User: The target is a Toprim domain-containing protein from a Thermoplasmata archaeon, possibly just one domain of it: MTRSRDQDRLDFIERLLDELREREADVAIIVEGSRDVTSLEALDVPGPIIKINVGSSLLNFCESVAREYASFIILTDWDRTGKQLAVRLEELLRSTGAEVNVIFRRRLGGSLPYQIHDVESIHGHVERLRNAVGIKERRPPPG

The starting design is an 82-residue minibinder: NKPLTPEEEAELRRIFEEMVAEAQAAGYNLLQRADRKELKKRFRAKNPGYEKHARAFQKLSMELIVELLKRLKKEAEAAAAQ

A model of the two together, with the target as the first chain:
Amino acid sequence: MTRSRDQDRLDFIERLLDELREREADVAIIVEGSRDVTSLEALDVPGPIIKINVGSSLLNFCESVAREYASFIILTDWDRTGKQLAVRLEELLRSTGAEVNVIFRRRLGGSLPYQIHDVESIHGHVERLRNAVGIKERRPPPG
Amino acid sequence: NKPLTPEEEAELRRIFEEMVAEAQAAGYNLLQRADRKELKKRFRAKNPGYEKHARAFQKLSMELIVELLKRLKKEAEAAAAQ
């Protein structure tokens, strides 16, 4: 049976999400907000997932999380501000001696449709792909 | 990928804690990533009947490792404060 384009897209993004699911337990994911955390949790991405603390300076945030974790994956939004934030987080976290992965953010962003620019929206995107694939696989006409 | 029942989760947690105790008795240092990685590998190998639960099993395994690491760090901090 020939695979649909939606199945290919779903498989590709699920493989990227599997990289997050299979990461080492001491690798923390940093996101911008609580809705990003909710999106990743709904996609069965386990913790630790850390929301940037808006009540302190970015330096203080980075020093605080670096006391608990030595390795990080940065998943800020794929807009201009999110890219600038990723660069700043990388700089500050590396200055503490931490390992920082900014490459995953670029790879994941590259897998997303043009109109999706934040982590918050990924769960909805994956749900839409799952529904499109499920409808084609499970629904016999007349429906 | 089937979800785990509460009974399956409880049994897996019990097995995991037995394996933690065995690993510590064998001299593993579970504050080190390599030793946690080996523990996780053995945990999967000891529970082969969950291949149809792959995502739920992976999620539980990671939760158990994260909980363990937090516990061990707290114990290490307490010992250092003596």

How does it sit on the target?

Advisor: It has no reliably predicted position there. All structures and binding effects discussed here come from computation rather than measurement.

User: What does S61Q, in the binder's third helix, do?

Advisor: It brings a large predicted gain and becomes the running best. The binder now settles into a defined pose, with its second and third helices against the target. Gln61 itself makes no lasting contact, so the effect may be indirect, perhaps because glutamine favors a helix more than serine does.

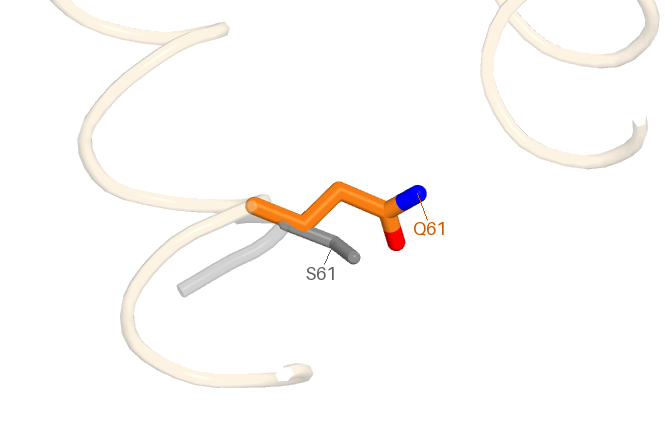
Close-up of S61Q, with no target residue near enough to draw; in the close-ups, old side chains are gray, new ones orange and target residues blue. Each close-up shows one of several predicted models, with close polar atoms joined by dashes; the text follows the consensus of the predictions, so the two can differ.

User: And R33S+R36K, in the second helix?

Advisor: This variant is predicted to bind far more weakly. In the running best, both arginines form salt bridges with the target's Asp26, while Arg33 rests against its Glu24 and Arg36 pairs with that glutamate. The variant has no dependable pose. Serine removes a charge and lysine shortens the reach, but their effects cannot be separated.

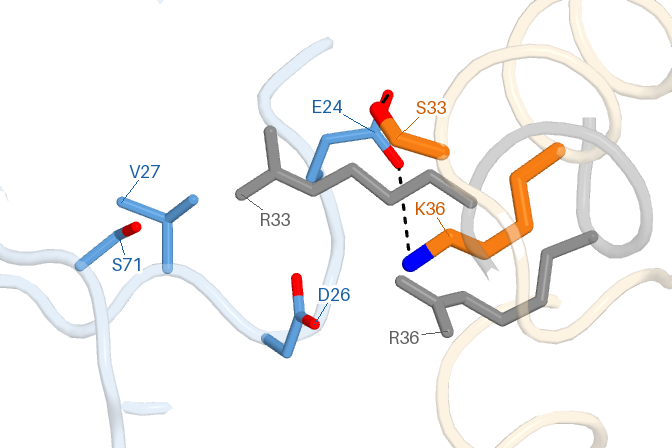
R33S+R36K with target residues Glu24, Asp26, Val27 and Ser71.

User: How does R55K+L69Y, in the third helix, fare?

Advisor: Predicted binding is much weaker. The binder's Arg55 pairs with the target's Asp18 and lies against its Arg21 despite their like charges, while the binder's Leu69 covers the target's Ala25 and Asp26. With lysine and the bulkier tyrosine, the pose becomes uncertain, and either could be responsible.

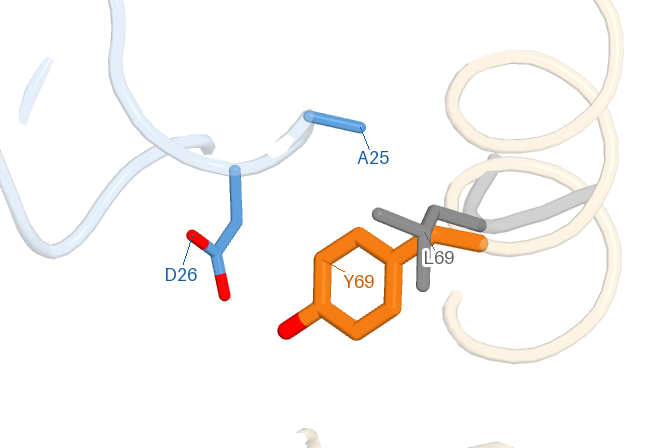
L69Y, laid onto the earlier pose, with target residues Ala25 and Asp26.

User: What about K73E, farther along that helix?

Advisor: It causes a large predicted loss. The binder's Lys73 donates a hydrogen bond to the backbone of the target's Glu68, and the variant has no settled placement. A glutamate side chain cannot donate that bond and is probably repelled by this acidic surface.

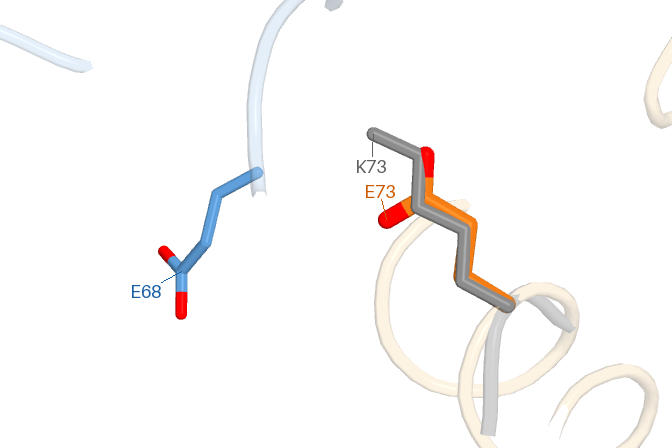
K73E, laid onto the earlier pose, with the target's Glu68.

User: And I65M, also in the third helix?

Advisor: The variant is predicted to bind more tightly and becomes the running best. The binder's Ile65 sits against the target's Ala25, whereas Met65 only grazes it. In exchange, the binder's Val66 meets Ala25, and its Arg33 and Arg44 gain salt bridges with the target's Glu99 and Glu22, respectively. Flexible, unbranched methionine may let the helices seat better.

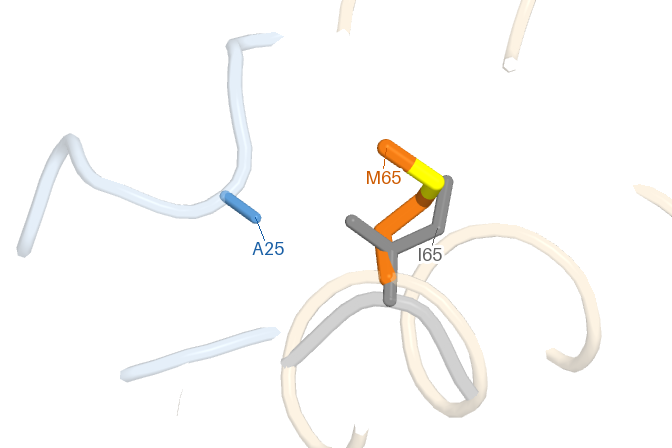
I65M with the target's Ala25.

User: What happens with V66I, next door?

Advisor: Predicted binding is weaker. Isoleucine touches the target's Ala25 and Pro48 just as valine does, but the binder's Met62 loses contact with the target's Gly47. The extra carbon may prop the helix away from the surface.

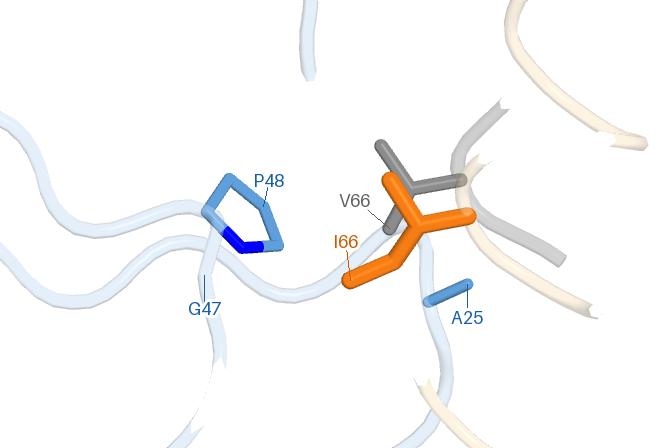
V66I with target residues Ala25, Gly47 and Pro48.

User: How about Q58Y+L69R, both in the third helix?

Advisor: Together they give a large predicted loss. The binder's Gln58 lies along the target's Arg21 and hydrogen-bonds to its Glu22, and the binder's Leu69 leans on the target's Asp26. The variant has no reliable pose, so adding positive charge near that aspartate is not enough here, though neither substitution can be singled out.

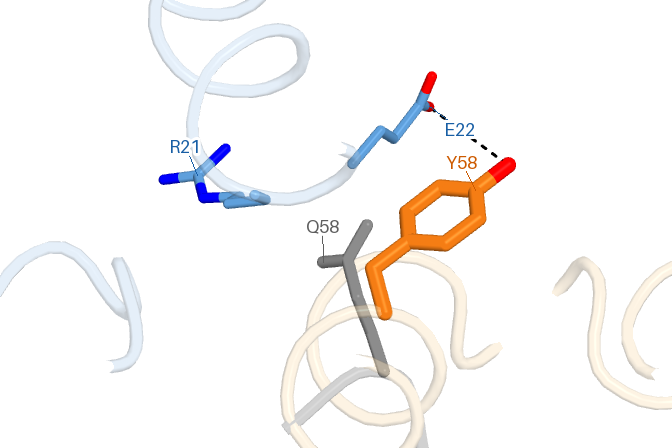
Q58Y with target residues Arg21 and Glu22.

User: And K37Y+R55E, spanning the second and third helices?

Advisor: It is predicted to bind much more weakly. The binder's Lys37 rests on the target's Glu24, and its Arg55 now bridges the target's Glu14 and Asp18. The variant's placement is unresolved. Glutamate facing those acids plausibly repels them, but the tyrosine also removes a positive charge and may contribute.

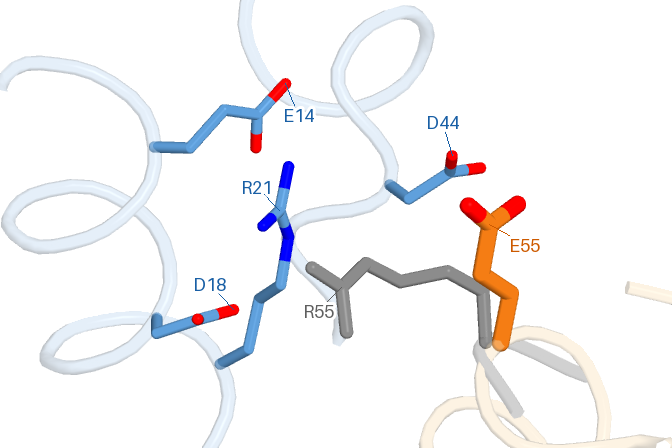
R55E, laid onto the earlier pose, with target residues Glu14, Asp18, Arg21 and Asp44.

User: What does L69V do on its own?

Advisor: The result is a predicted loss. Leucine reaches the target's Asp26, while the shorter valine merely brushes its Ala25. The binder's Met62 also slips off the target's Gly47, suggesting that leucine's reach helps seat the whole helix.

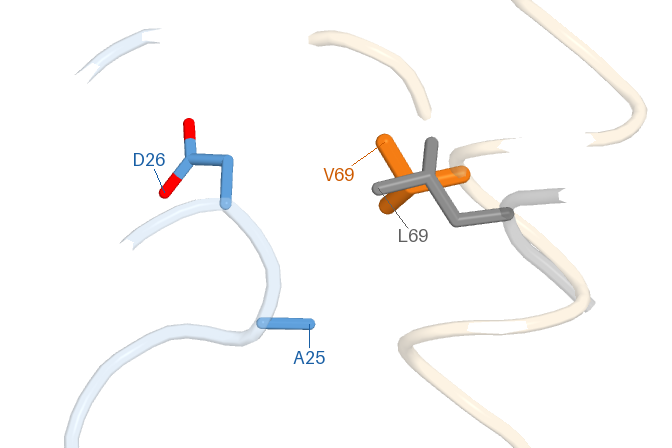
L69V with target residues Ala25 and Asp26.

User: And R55L?

Advisor: This variant is predicted to bind more weakly. Leucine keeps arginine's contact with the target's Arg21 and Asp44 but cannot form its salt bridges to Glu14 and Asp18. The binder's Arg33 also loses the target's Glu99. Those charge pairs seem to be worth more than relief from the like charge of the target's Arg21.

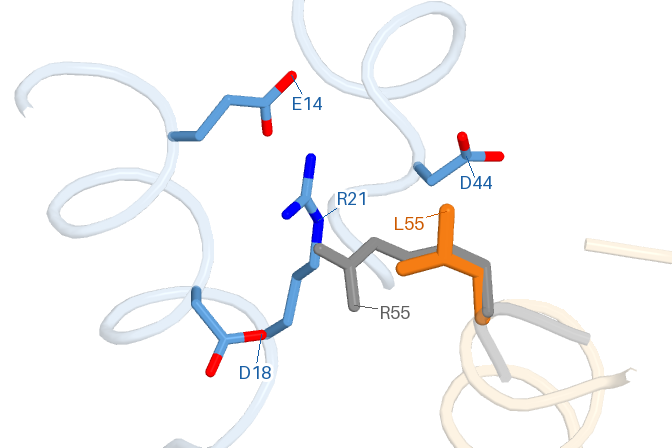
R55L with target residues Glu14, Asp18, Arg21 and Asp44.

User: How does R33K compare?

Advisor: Predicted binding is far weaker. Lysine keeps the salt bridge to the target's Asp26 but loses the one to Glu99 and the contact with Glu24, and the binder's Met62 leaves the target's Gly47. Arginine's broad, flat guanidinium group can probably engage several partners in a way that lysine's compact tip cannot.

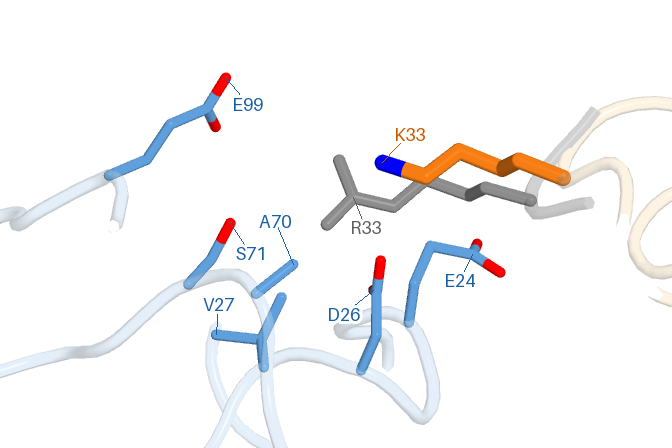
R33K with target residues including Glu24, Asp26 and Glu99.

User: What about Q58F?

Advisor: It brings a large predicted loss. Phenylalanine gives up glutamine's contact with the target's Arg21 and only skims Glu22, with no hydrogen bond. The binder's Arg44 loses Glu22 too, and its Arg55 trades the target's Asp18 for Asp44, nearing the like-charged Arg130. A nonpolar ring appears to disturb this polar network.

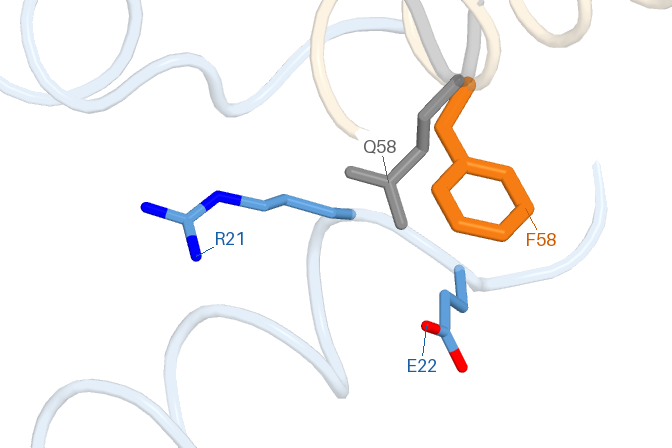
Q58F with target residues Arg21 and Glu22.

User: And M62D+L69Y, in the third helix?

Advisor: Predicted binding falls sharply. The binder's Met62 nestles among the target's Arg23, Ala25, Pro46 and Gly47, and its Leu69 meets the target's Asp26. No stable pose emerges for the variant. Burying a short, charged aspartate there would probably be costly, but the tyrosine may share the blame.

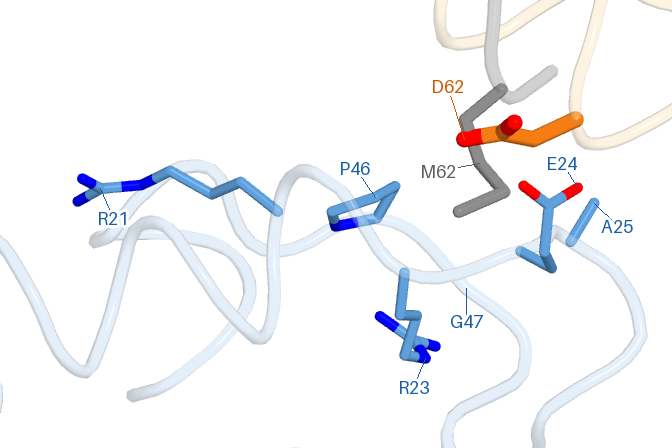
M62D with target residues including Arg23, Ala25, Pro46 and Gly47.

User: What comes of R33H+K40L, in the second helix?

Advisor: The pair is predicted to bind far more weakly. The binder's Arg33 bridges the target's Asp26 and Glu99, and its Lys40 pairs with the target's Glu24. With mostly neutral histidine and nonpolar leucine, the pose is uncertain, plausibly through the combined loss of positive charge.

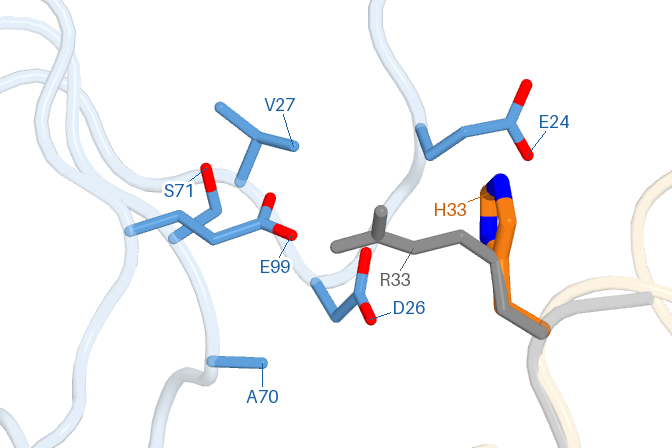
R33H, laid onto the earlier pose, with target residues including Glu24, Asp26 and Glu99.

User: And K2L+H53K, in the binder's loops?

Advisor: This gives a predicted gain and becomes the running best. Neither position has a persistent contact with the target before or after, so the contacts do not explain it, and neither substitution can take the credit alone.

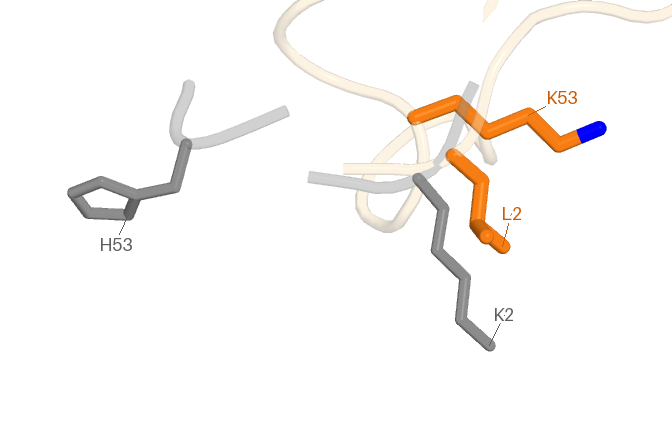
K2L+H53K, with no target residue near enough to draw.

User: What does R33Q do?

Advisor: Predicted binding is weaker. Glutamine stays against the target's Glu24 and hydrogen-bonds to Asp26, but arginine's salt bridges to Asp26 and Glu99 are gone. The loss is milder than with lysine, although against a different running best, which suggests that shape and hydrogen bonding matter here alongside charge.

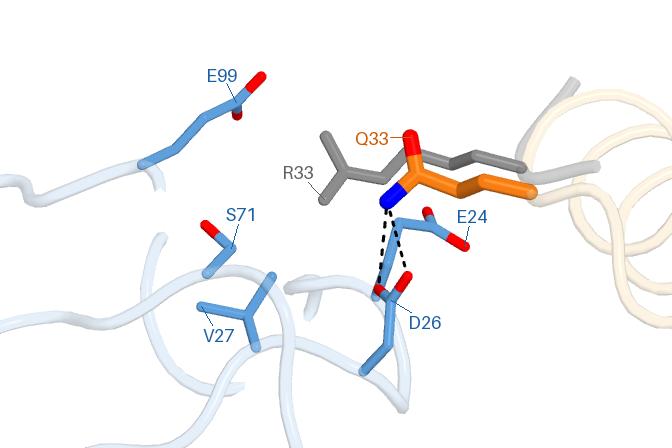
R33Q with target residues including Glu24, Asp26 and Glu99.

User: How about L39F+R42Q, in the second helix?

Advisor: It produces a large predicted loss. Neither position touches the target consistently in either design, yet the binder's Arg44 and Gln58 both lose their bonds to the target's Glu22. New contacts from the binder's Arg36 to the target's Glu24, and from Leu69 to the target's Ala25, apparently do not compensate. The substitutions may shift how the binder's helices fit together.

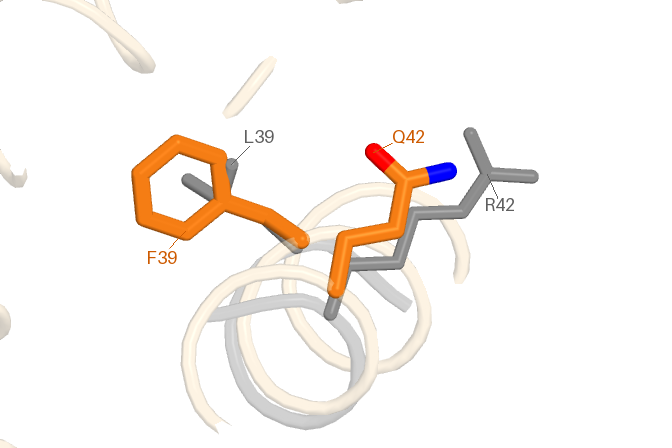
L39F+R42Q, with no target residue near enough to draw.

User: And R36Q+L69M?

Advisor: The variant is predicted to bind much more weakly. Both original residues meet the target's Asp26, Arg36 through a salt bridge and Leu69 through close contact. Changing them together leaves no trustworthy pose, and the lost charge is a plausible but unisolated cause.

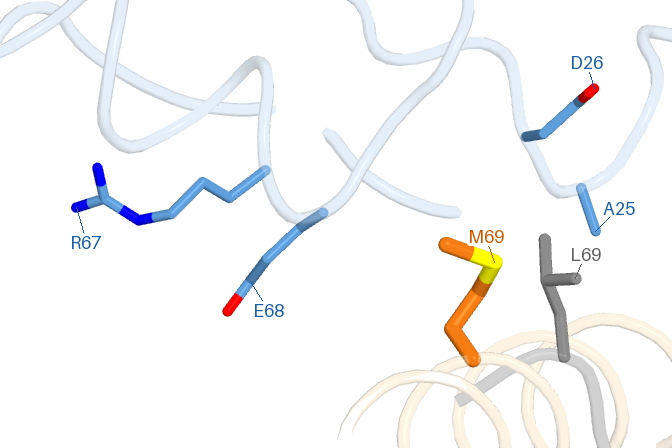
L69M, laid onto the earlier pose, with target residues Ala25, Asp26, Arg67 and Glu68.

User: What happens with Q58E?

Advisor: Predicted binding is much weaker. Glutamate loses glutamine's contact with the target's Arg21 and its hydrogen bond to Glu22, which it now hardly reaches. The binder's Arg44 loses Glu22, its Lys59 leaves the target's Pro46, and its Arg55 switches from the target's Asp18 to Asp44. Since both glutamate and phenylalanine fare poorly, the amide's ability to donate a hydrogen bond probably matters.

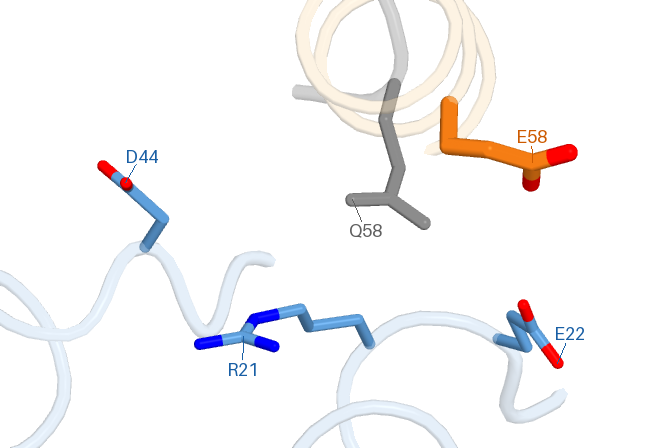
Q58E with target residues Arg21, Glu22 and Asp44.

User: Which design is best overall?

Advisor: The one carrying K2L+H53K+S61Q+I65M, which is predicted to bind far more tightly than the start and has a confidently modelled interface: NLPLTPEEEAELRRIFEEMVAEAQAAGYNLLQRADRKELKKRFRAKNPGYEKKARAFQKLQMELMVELLKRLKKEAEAAAAQ

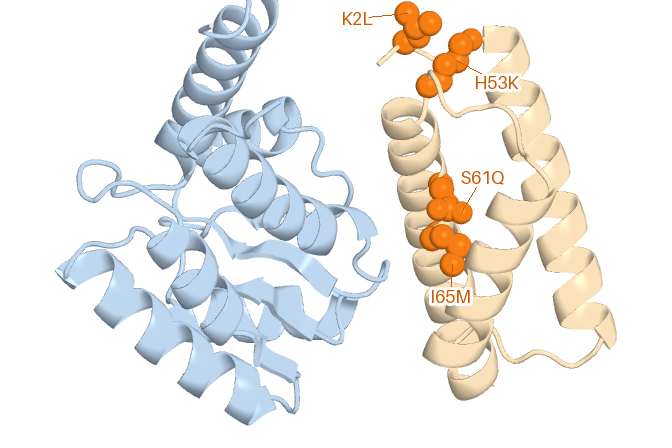
The final complex, with the target pale blue, the binder pale orange and the side chains that differ from the start as orange spheres.

User: So what does this target want from a binder?

Advisor: The predictions favor positive side chains facing its acidic stretch around Glu22, Glu24 and Asp26. The binder's second helix supplies Arg33, Arg36, Lys37, Lys40 and Arg44, with the clearest evidence for Arg33, which also reaches the target's Glu99.

On the third helix, they favor Arg55 for the target's Asp18, the neutral amide of Gln58 for its Glu22, and Lys73 for the backbone of its Glu68. Between these, the binder's Met62, Val66 and Leu69 provide a closely fitted nonpolar surface over the target's loops around Ala25 and Pro46 to Pro48, with Lys59 alongside. Gln61 and Met65 seem to help indirectly.

The predictions argue against acids at binder positions 58 and 73, an aromatic ring at 58, replacing Arg33 or Arg55, enlarging Val66 and shortening Leu69. They also favor care away from the interface, where substitutions can move predicted binding in either direction.